A nanobody against a Rhodobacterales methyltransferase domain

The surface covered by the nanobody consisted of a helix, a strand and nearby loops of its target, a methyltransferase type 12 domain-containing protein from Rhodobacterales. All structures and binding effects here were calculated, and none was measured.

Target: MAGLPNLRPAIPLDATAPGWGAGHAGQDLIVLVNLLHLISDAEAKTLIAEVAQALAPGGRFILYGPFLRDGETTSEGDTAFHASLRTQDPEIGYKDDWDVIDWIHTNWLELVQVVEMPANNLAFVARRP

Starting nanobody: QVQLQESGGGLVQAGGSLRLSCAASGRTDSIYIIGWFRQAPGKEREFVAAILWPGDSTKYVDSVKGRFTISRDNSKNTVYLEMNSLKPEDTAVYYCGAIVRPVSGLLRPEVYDYWGQGTQVTVSS

Computed backbone of the complex, before any changes:
Amino acid sequence: MAGLPNLRPAIPLDATAPGWGAGHAGQDLIVLVNLLHLISDAEAKTLIAEVAQALAPGGRFILYGPFLRDGETTSEGDTAFHASLRTQDPEIGYKDDWDVIDWIHTNWLELVQVVEMPANNLAFVARRP
Amino acid sequence: QVQLQESGGGLVQAGGSLRLSCAASGRTDSIYIIGWFRQAPGKEREFVAAILWPGDSTKYVDSVKGRFTISRDNSKNTVYLEMNSLKPEDTAVYYCGAIVRPVSGLLRPEVYDYWGQGTQVTVSS
């Protein structure tokens, strides 16, 4: 079992700010859960670019949450939540799955898999070559 | 090397249905995206639909959403385009293309590495 001495304390990090990737370089695994729909497209692009900088060669990025599927939601609950987010701030909301794929590719990450998850969520698995 | 062969085109009345097939052979393990494009006389080749190989994500041009369905059969290395509620404006030569590398811009025919020969779809009014 993993012991407590190998667990580092949490640190504050603004994942949408440029520049953090280099300061946290050499990561073998980065996992992001339920964040992208709460930030803008511009912030999501910055975040993925910084993830690419933070990963070690062979490192993996796992991105989990709700997404649009080719521009559409896939349930009434997703439609309601997406619309609610857009009402709060027109710059936030579910990101389109194909936009995420493009952002991963633009940053020279390899898309390993897109996995269907419970509650109509997706997990994107990307790797730094 | 990837080879693609389209089939299933033909003449159909408006409102009718066709299923196109795109059979892939050769280095099919390198395929990343299969896309369908179409080209009407005097027009440029335009995006219709695509399917992701390391997953099941699909993308459609707006004019075919709800009418066309792209799918694949991994056991046959074949991608299908089921076309329902066909309209005269769907008349074109349909091509399948393959991307074998991670690239952006899947709507643009220029990023596709391999193409089939095409299959004619004609929708009469």

Residues were numbered sequentially along each chain, without an antibody numbering scheme. Each candidate was made from, and compared with, the best design so far, the incumbent.

The first candidate combined P54G in CDR2 with S104P in CDR3. The binder's Pro54 had shared a backbone hydrogen bond with target Val114, and its Ser104 had hydrogen-bonded to target Asp102 and Thr106. The pair was predicted to stabilize the complex and became the incumbent. Gly54 kept the backbone bond, while Pro104 lay against target Asp102, His105 and Thr106. Proline may have stiffened the loop against the helix, though neither change was tested alone.

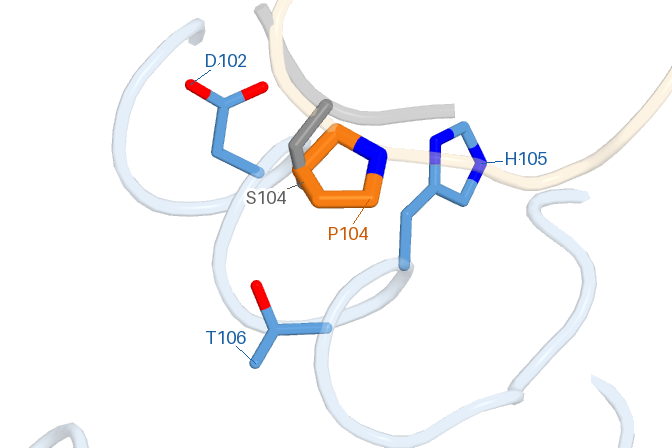
S104P beside target Asp102, His105 and Thr106, with the old side chain gray, the new one orange and target residues blue. The close-ups each come from a single predicted structure, whose polar contacts are dashed; the text follows the consensus of the predictions, so the two can differ.

Next came T58W and P104Y. The backbone of binder Thr58 had hydrogen-bonded to target Trp98, and Pro104 had rested on the helix. The calculation strongly disfavored this candidate. No reliable pose emerged, so crowding by the large rings was only a guess.

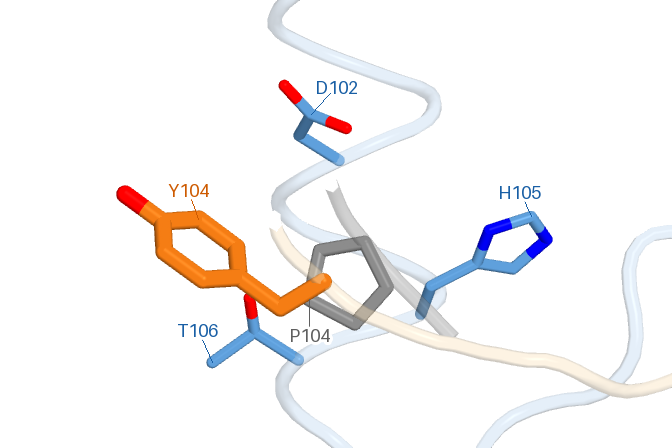
P104Y with target Asp102, His105 and Thr106.

P102H and V103Y altered CDR3, where Pro102 had touched target His105 and Glu110, and Val103 had made a backbone hydrogen bond to His105. Predicted binding diminished sharply. Binder His102 hydrogen-bonded to target His105, but Tyr103 traded its backbone bond for contact with target Trp108. Gly54 also lost its bond to the strand, suggesting that the binder had shifted.

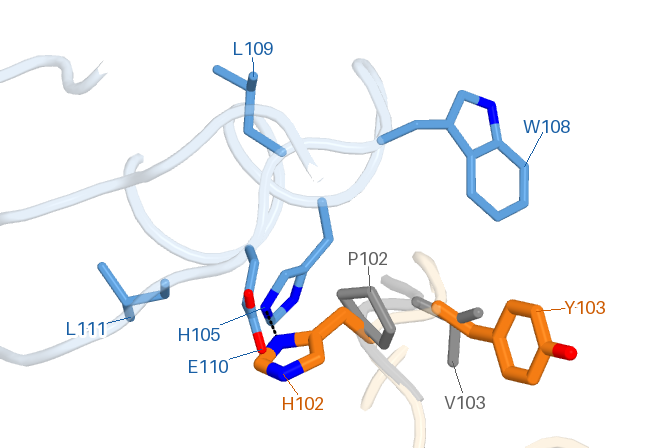
P102H and V103Y near target His105, Trp108, Glu110 and Leu111.

P104H and L106Y replaced the binder's helix-facing proline and a leucine that had leaned on target Trp98. Together they were predicted to destabilize the complex. Tyr106 reached target Trp98 and Asp102, but His104 touched only Asp102, so it probably fitted the helix less closely than proline.

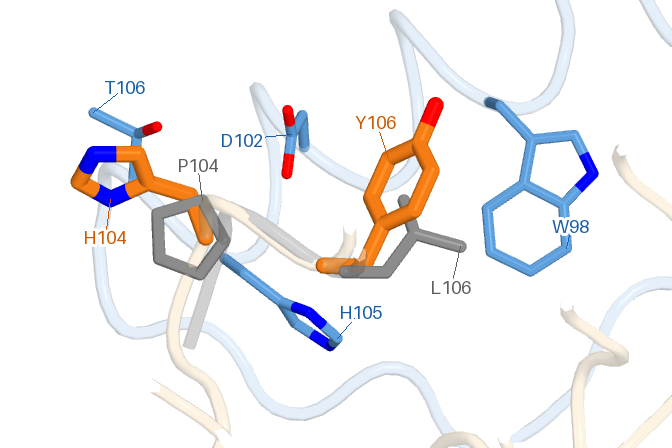
P104H and L106Y with target Trp98, Asp102, His105 and Thr106.

In CDR2, I51R was paired with L52W. Ile51 had only grazed target Trp98, whereas Leu52 had nestled among target Trp98, Ile101, Leu111 and Val114. The calculation came out heavily against them. It gave no trustworthy pose; tryptophan may have overfilled that hydrophobic patch, or arginine may have disturbed the binder's own packing.

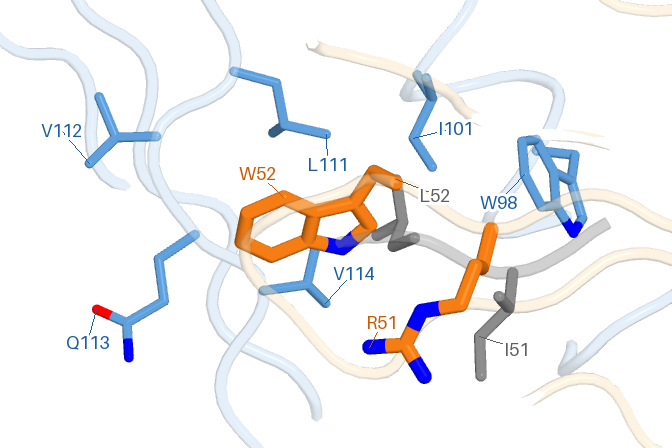
L52W and I51R near target Trp98, Ile101, Leu111 and Val114.

P102T and P104A exchanged both CDR3 prolines, which between them had covered target Asp102, His105, Thr106 and Glu110. A large loss of binding was predicted. Binder Thr102 retained only target His105, and Ala104 scarcely reached Asp102. The loop had probably given up both contact surface and rigidity.

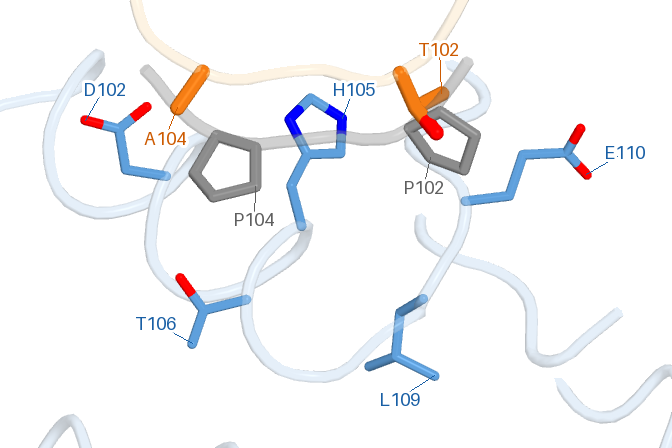
P102T and P104A with target Asp102, His105, Thr106 and Glu110.

In CDR1, Y32V and I33F changed residues that had touched target Glu110 and Trp98, respectively. This candidate was disfavored by the calculation. Val32 merely brushed target His105, while Phe33 spread over Trp98, Ile101 and His105. Binder Leu52 lost contact with Trp98 and Ile101, so the new ring may have displaced it.

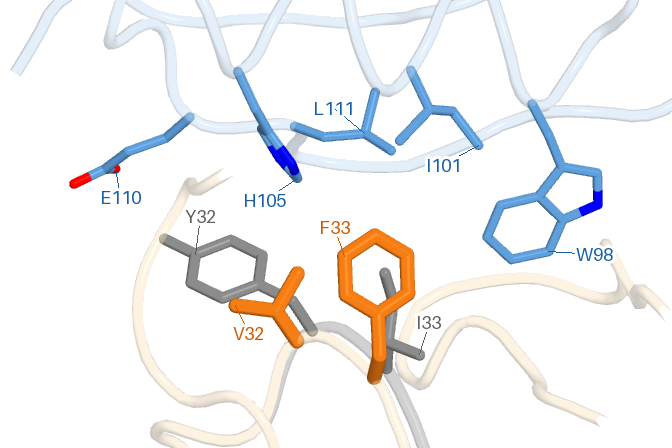
I33F and Y32V near target Trp98, Ile101, His105 and Glu110.

P102E and G105R put charges into CDR3, where Pro102 had lain on target His105 and Glu110, and Gly105 had skimmed target Asp102. The complex was predicted to be greatly destabilized. No dependable pose was found, though repulsion between the new glutamate and target Glu110 was one possible cause.

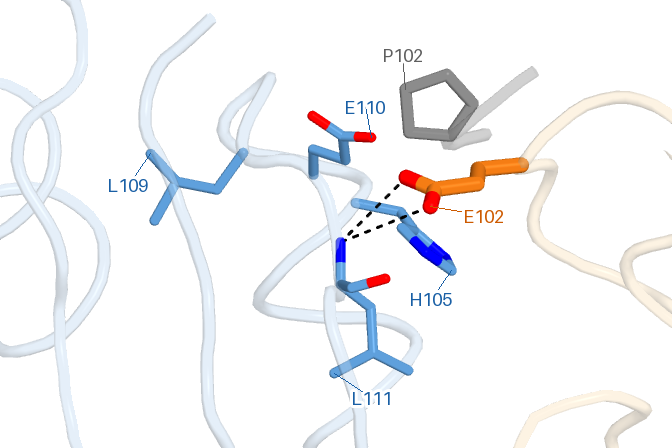
P102E with target His105, Leu109, Glu110 and Leu111.

L52F and G55S changed the binder's leucine in the hydrophobic patch and a glycine just within reach of target Val114. The calculation strongly disfavored the combination. The pose was uncertain, but a flat, rigid ring may have suited the patch less well than a branched leucine.

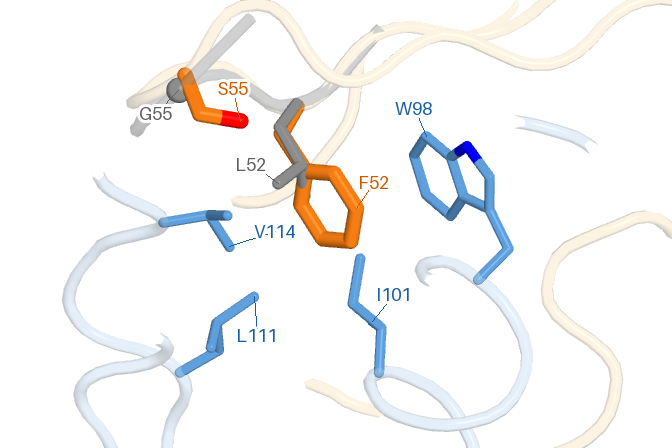
L52F and G55S, laid onto the earlier design's pose, with target Trp98, Ile101, Leu111 and Val114.

S57L came with P102L. Binder Ser57 had hydrogen-bonded to target Asp97 and touched Trp98, while Pro102 had met target His105 and Glu110. Predicted binding was essentially unchanged. Leu57 added contact with target Val114 and Leu122, and Leu102 with Trp108. However, the hydrogen bonds from binder positions 54, 57 and 103 disappeared, perhaps cancelling the extra packing.

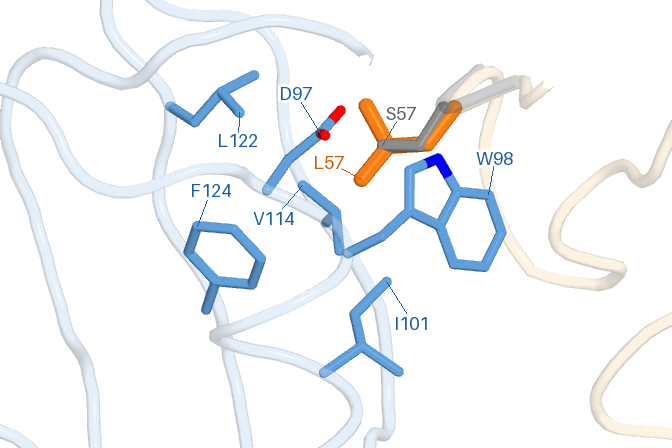
S57L with target Asp97, Trp98, Val114 and Leu122.

L52W was then combined with G54N, altering the binder's leucine in the patch and the glycine bonded to target Val114. These changes were predicted to diminish binding severely. Trp52 touched only target Leu111, and Asn54 made no lasting contact. Binder Lys59 and Pro104 also lost packing, as though a poor fit in CDR2 had unsettled the wider interface.

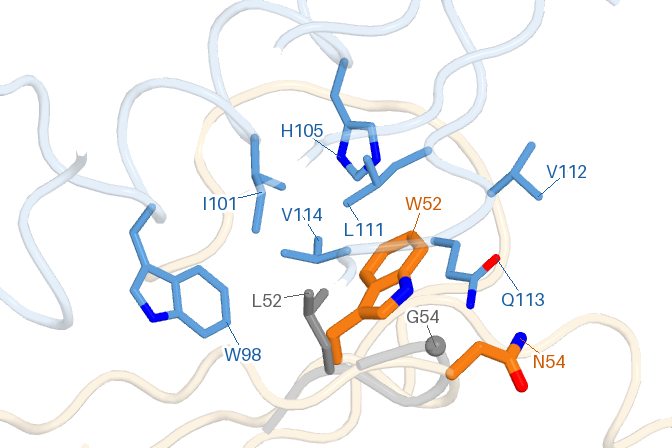
L52W and G54N near target Trp98, Ile101, Leu111 and Val114.

I33V and D56H changed a binder isoleucine touching target Trp98 and an aspartate close to the like-charged target Glu116. The calculation was indifferent. Val33 still reached Trp98, and His56 hardly met Glu116. Any relief of charge repulsion was apparently small, or offset by the shorter valine.

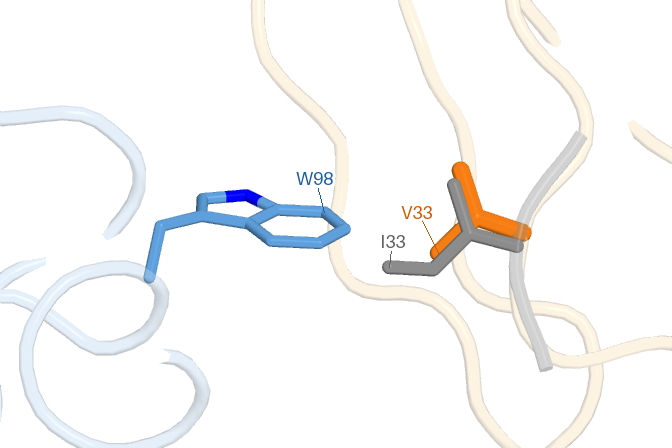
I33V beside target Trp98.

K59T was joined by V103M. Binder Lys59 had formed a salt bridge with target Asp70 and packed against Trp98, and Val103 had bonded through its backbone to target His105. Marked destabilization was predicted. Thr59 offered Asp70 an uncharged hydrogen bond, Met103 met target Trp108 instead of His105, and Gly54 lost its strand bond. The new contacts were probably poor substitutes.

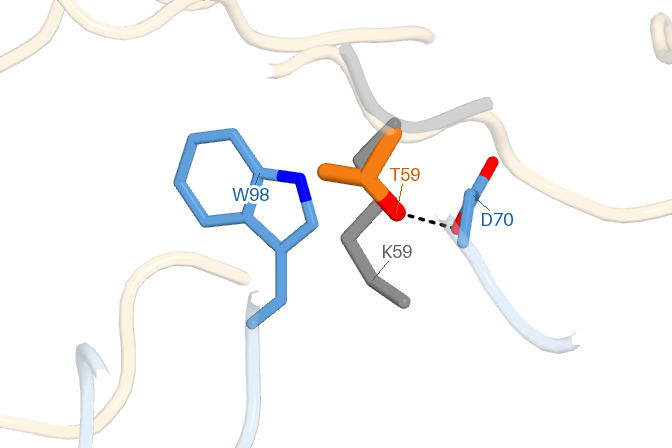
K59T with target Asp70 and Trp98.

L52G and S57N removed the binder's side chain from the hydrophobic patch and replaced the serine bonded to target Asp97. Binding was predicted to fall steeply. No credible pose resulted, but glycine would plausibly have left the patch unfilled.

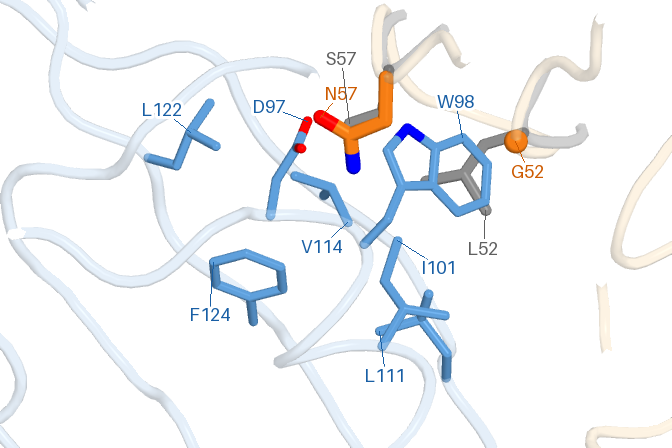
S57N and L52G, laid onto the earlier design's pose, with target Asp97, Trp98, Ile101, Leu111 and Val114.

Y32Q and R101G changed the CDR1 tyrosine resting on target Glu110 and a CDR3 arginine with no persistent target contact. They were predicted to boost binding, and this candidate became the incumbent. Gln32 hydrogen-bonded to target His105 and the backbone of Leu111, a role suited to its amide. Gly101 made no steady contact but may have let CDR3 resettle: Pro102 gained target Leu109 and Gly105 bonded to target Asp102, although Pro104 lost Asp102. The credit could not be divided between the changes.

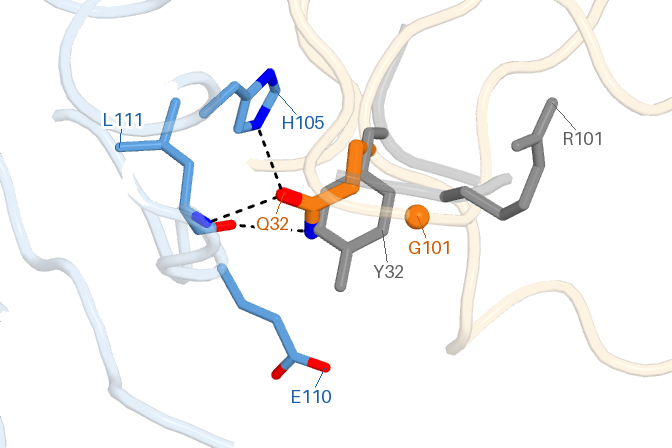
Y32Q and R101G near target His105, Glu110 and Leu111.

That candidate was the best overall, carrying Y32Q, P54G, R101G and S104P. The calculation favored it greatly over the start and modelled its interface with confidence.

Final nanobody: QVQLQESGGGLVQAGGSLRLSCAASGRTDSIQIIGWFRQAPGKEREFVAAILWGGDSTKYVDSVKGRFTISRDNSKNTVYLEMNSLKPEDTAVYYCGAIVGPVPGLLRPEVYDYWGQGTQVTVSS

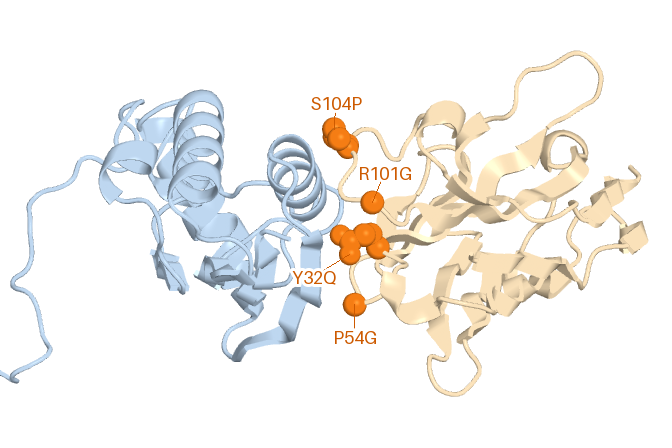
The final complex, with the target pale blue, the binder pale orange and side chains differing from the start as orange spheres.

The predictions favored hydrophobic cover of modest size around target Trp98: leucine at binder position 52, supported by Leu106 and isoleucine or valine at 33. Around that core, they favored glycine at 54 with its backbone bond to target Val114, lysine at 59 opposite target Asp70, and glutamine at 32, alongside glycine at 101. Against the helix they favored proline at 104 and a nonpolar proline or leucine at 102.

Since all changes came in pairs, the warnings were tentative. The predictions argued against aromatic rings or glycine at binder position 52, polar or charged residues at 102, larger side chains at 103, and replacing Pro104. Extra packing brought no predicted gain where it came at the cost of the backbone bond to the target's strand.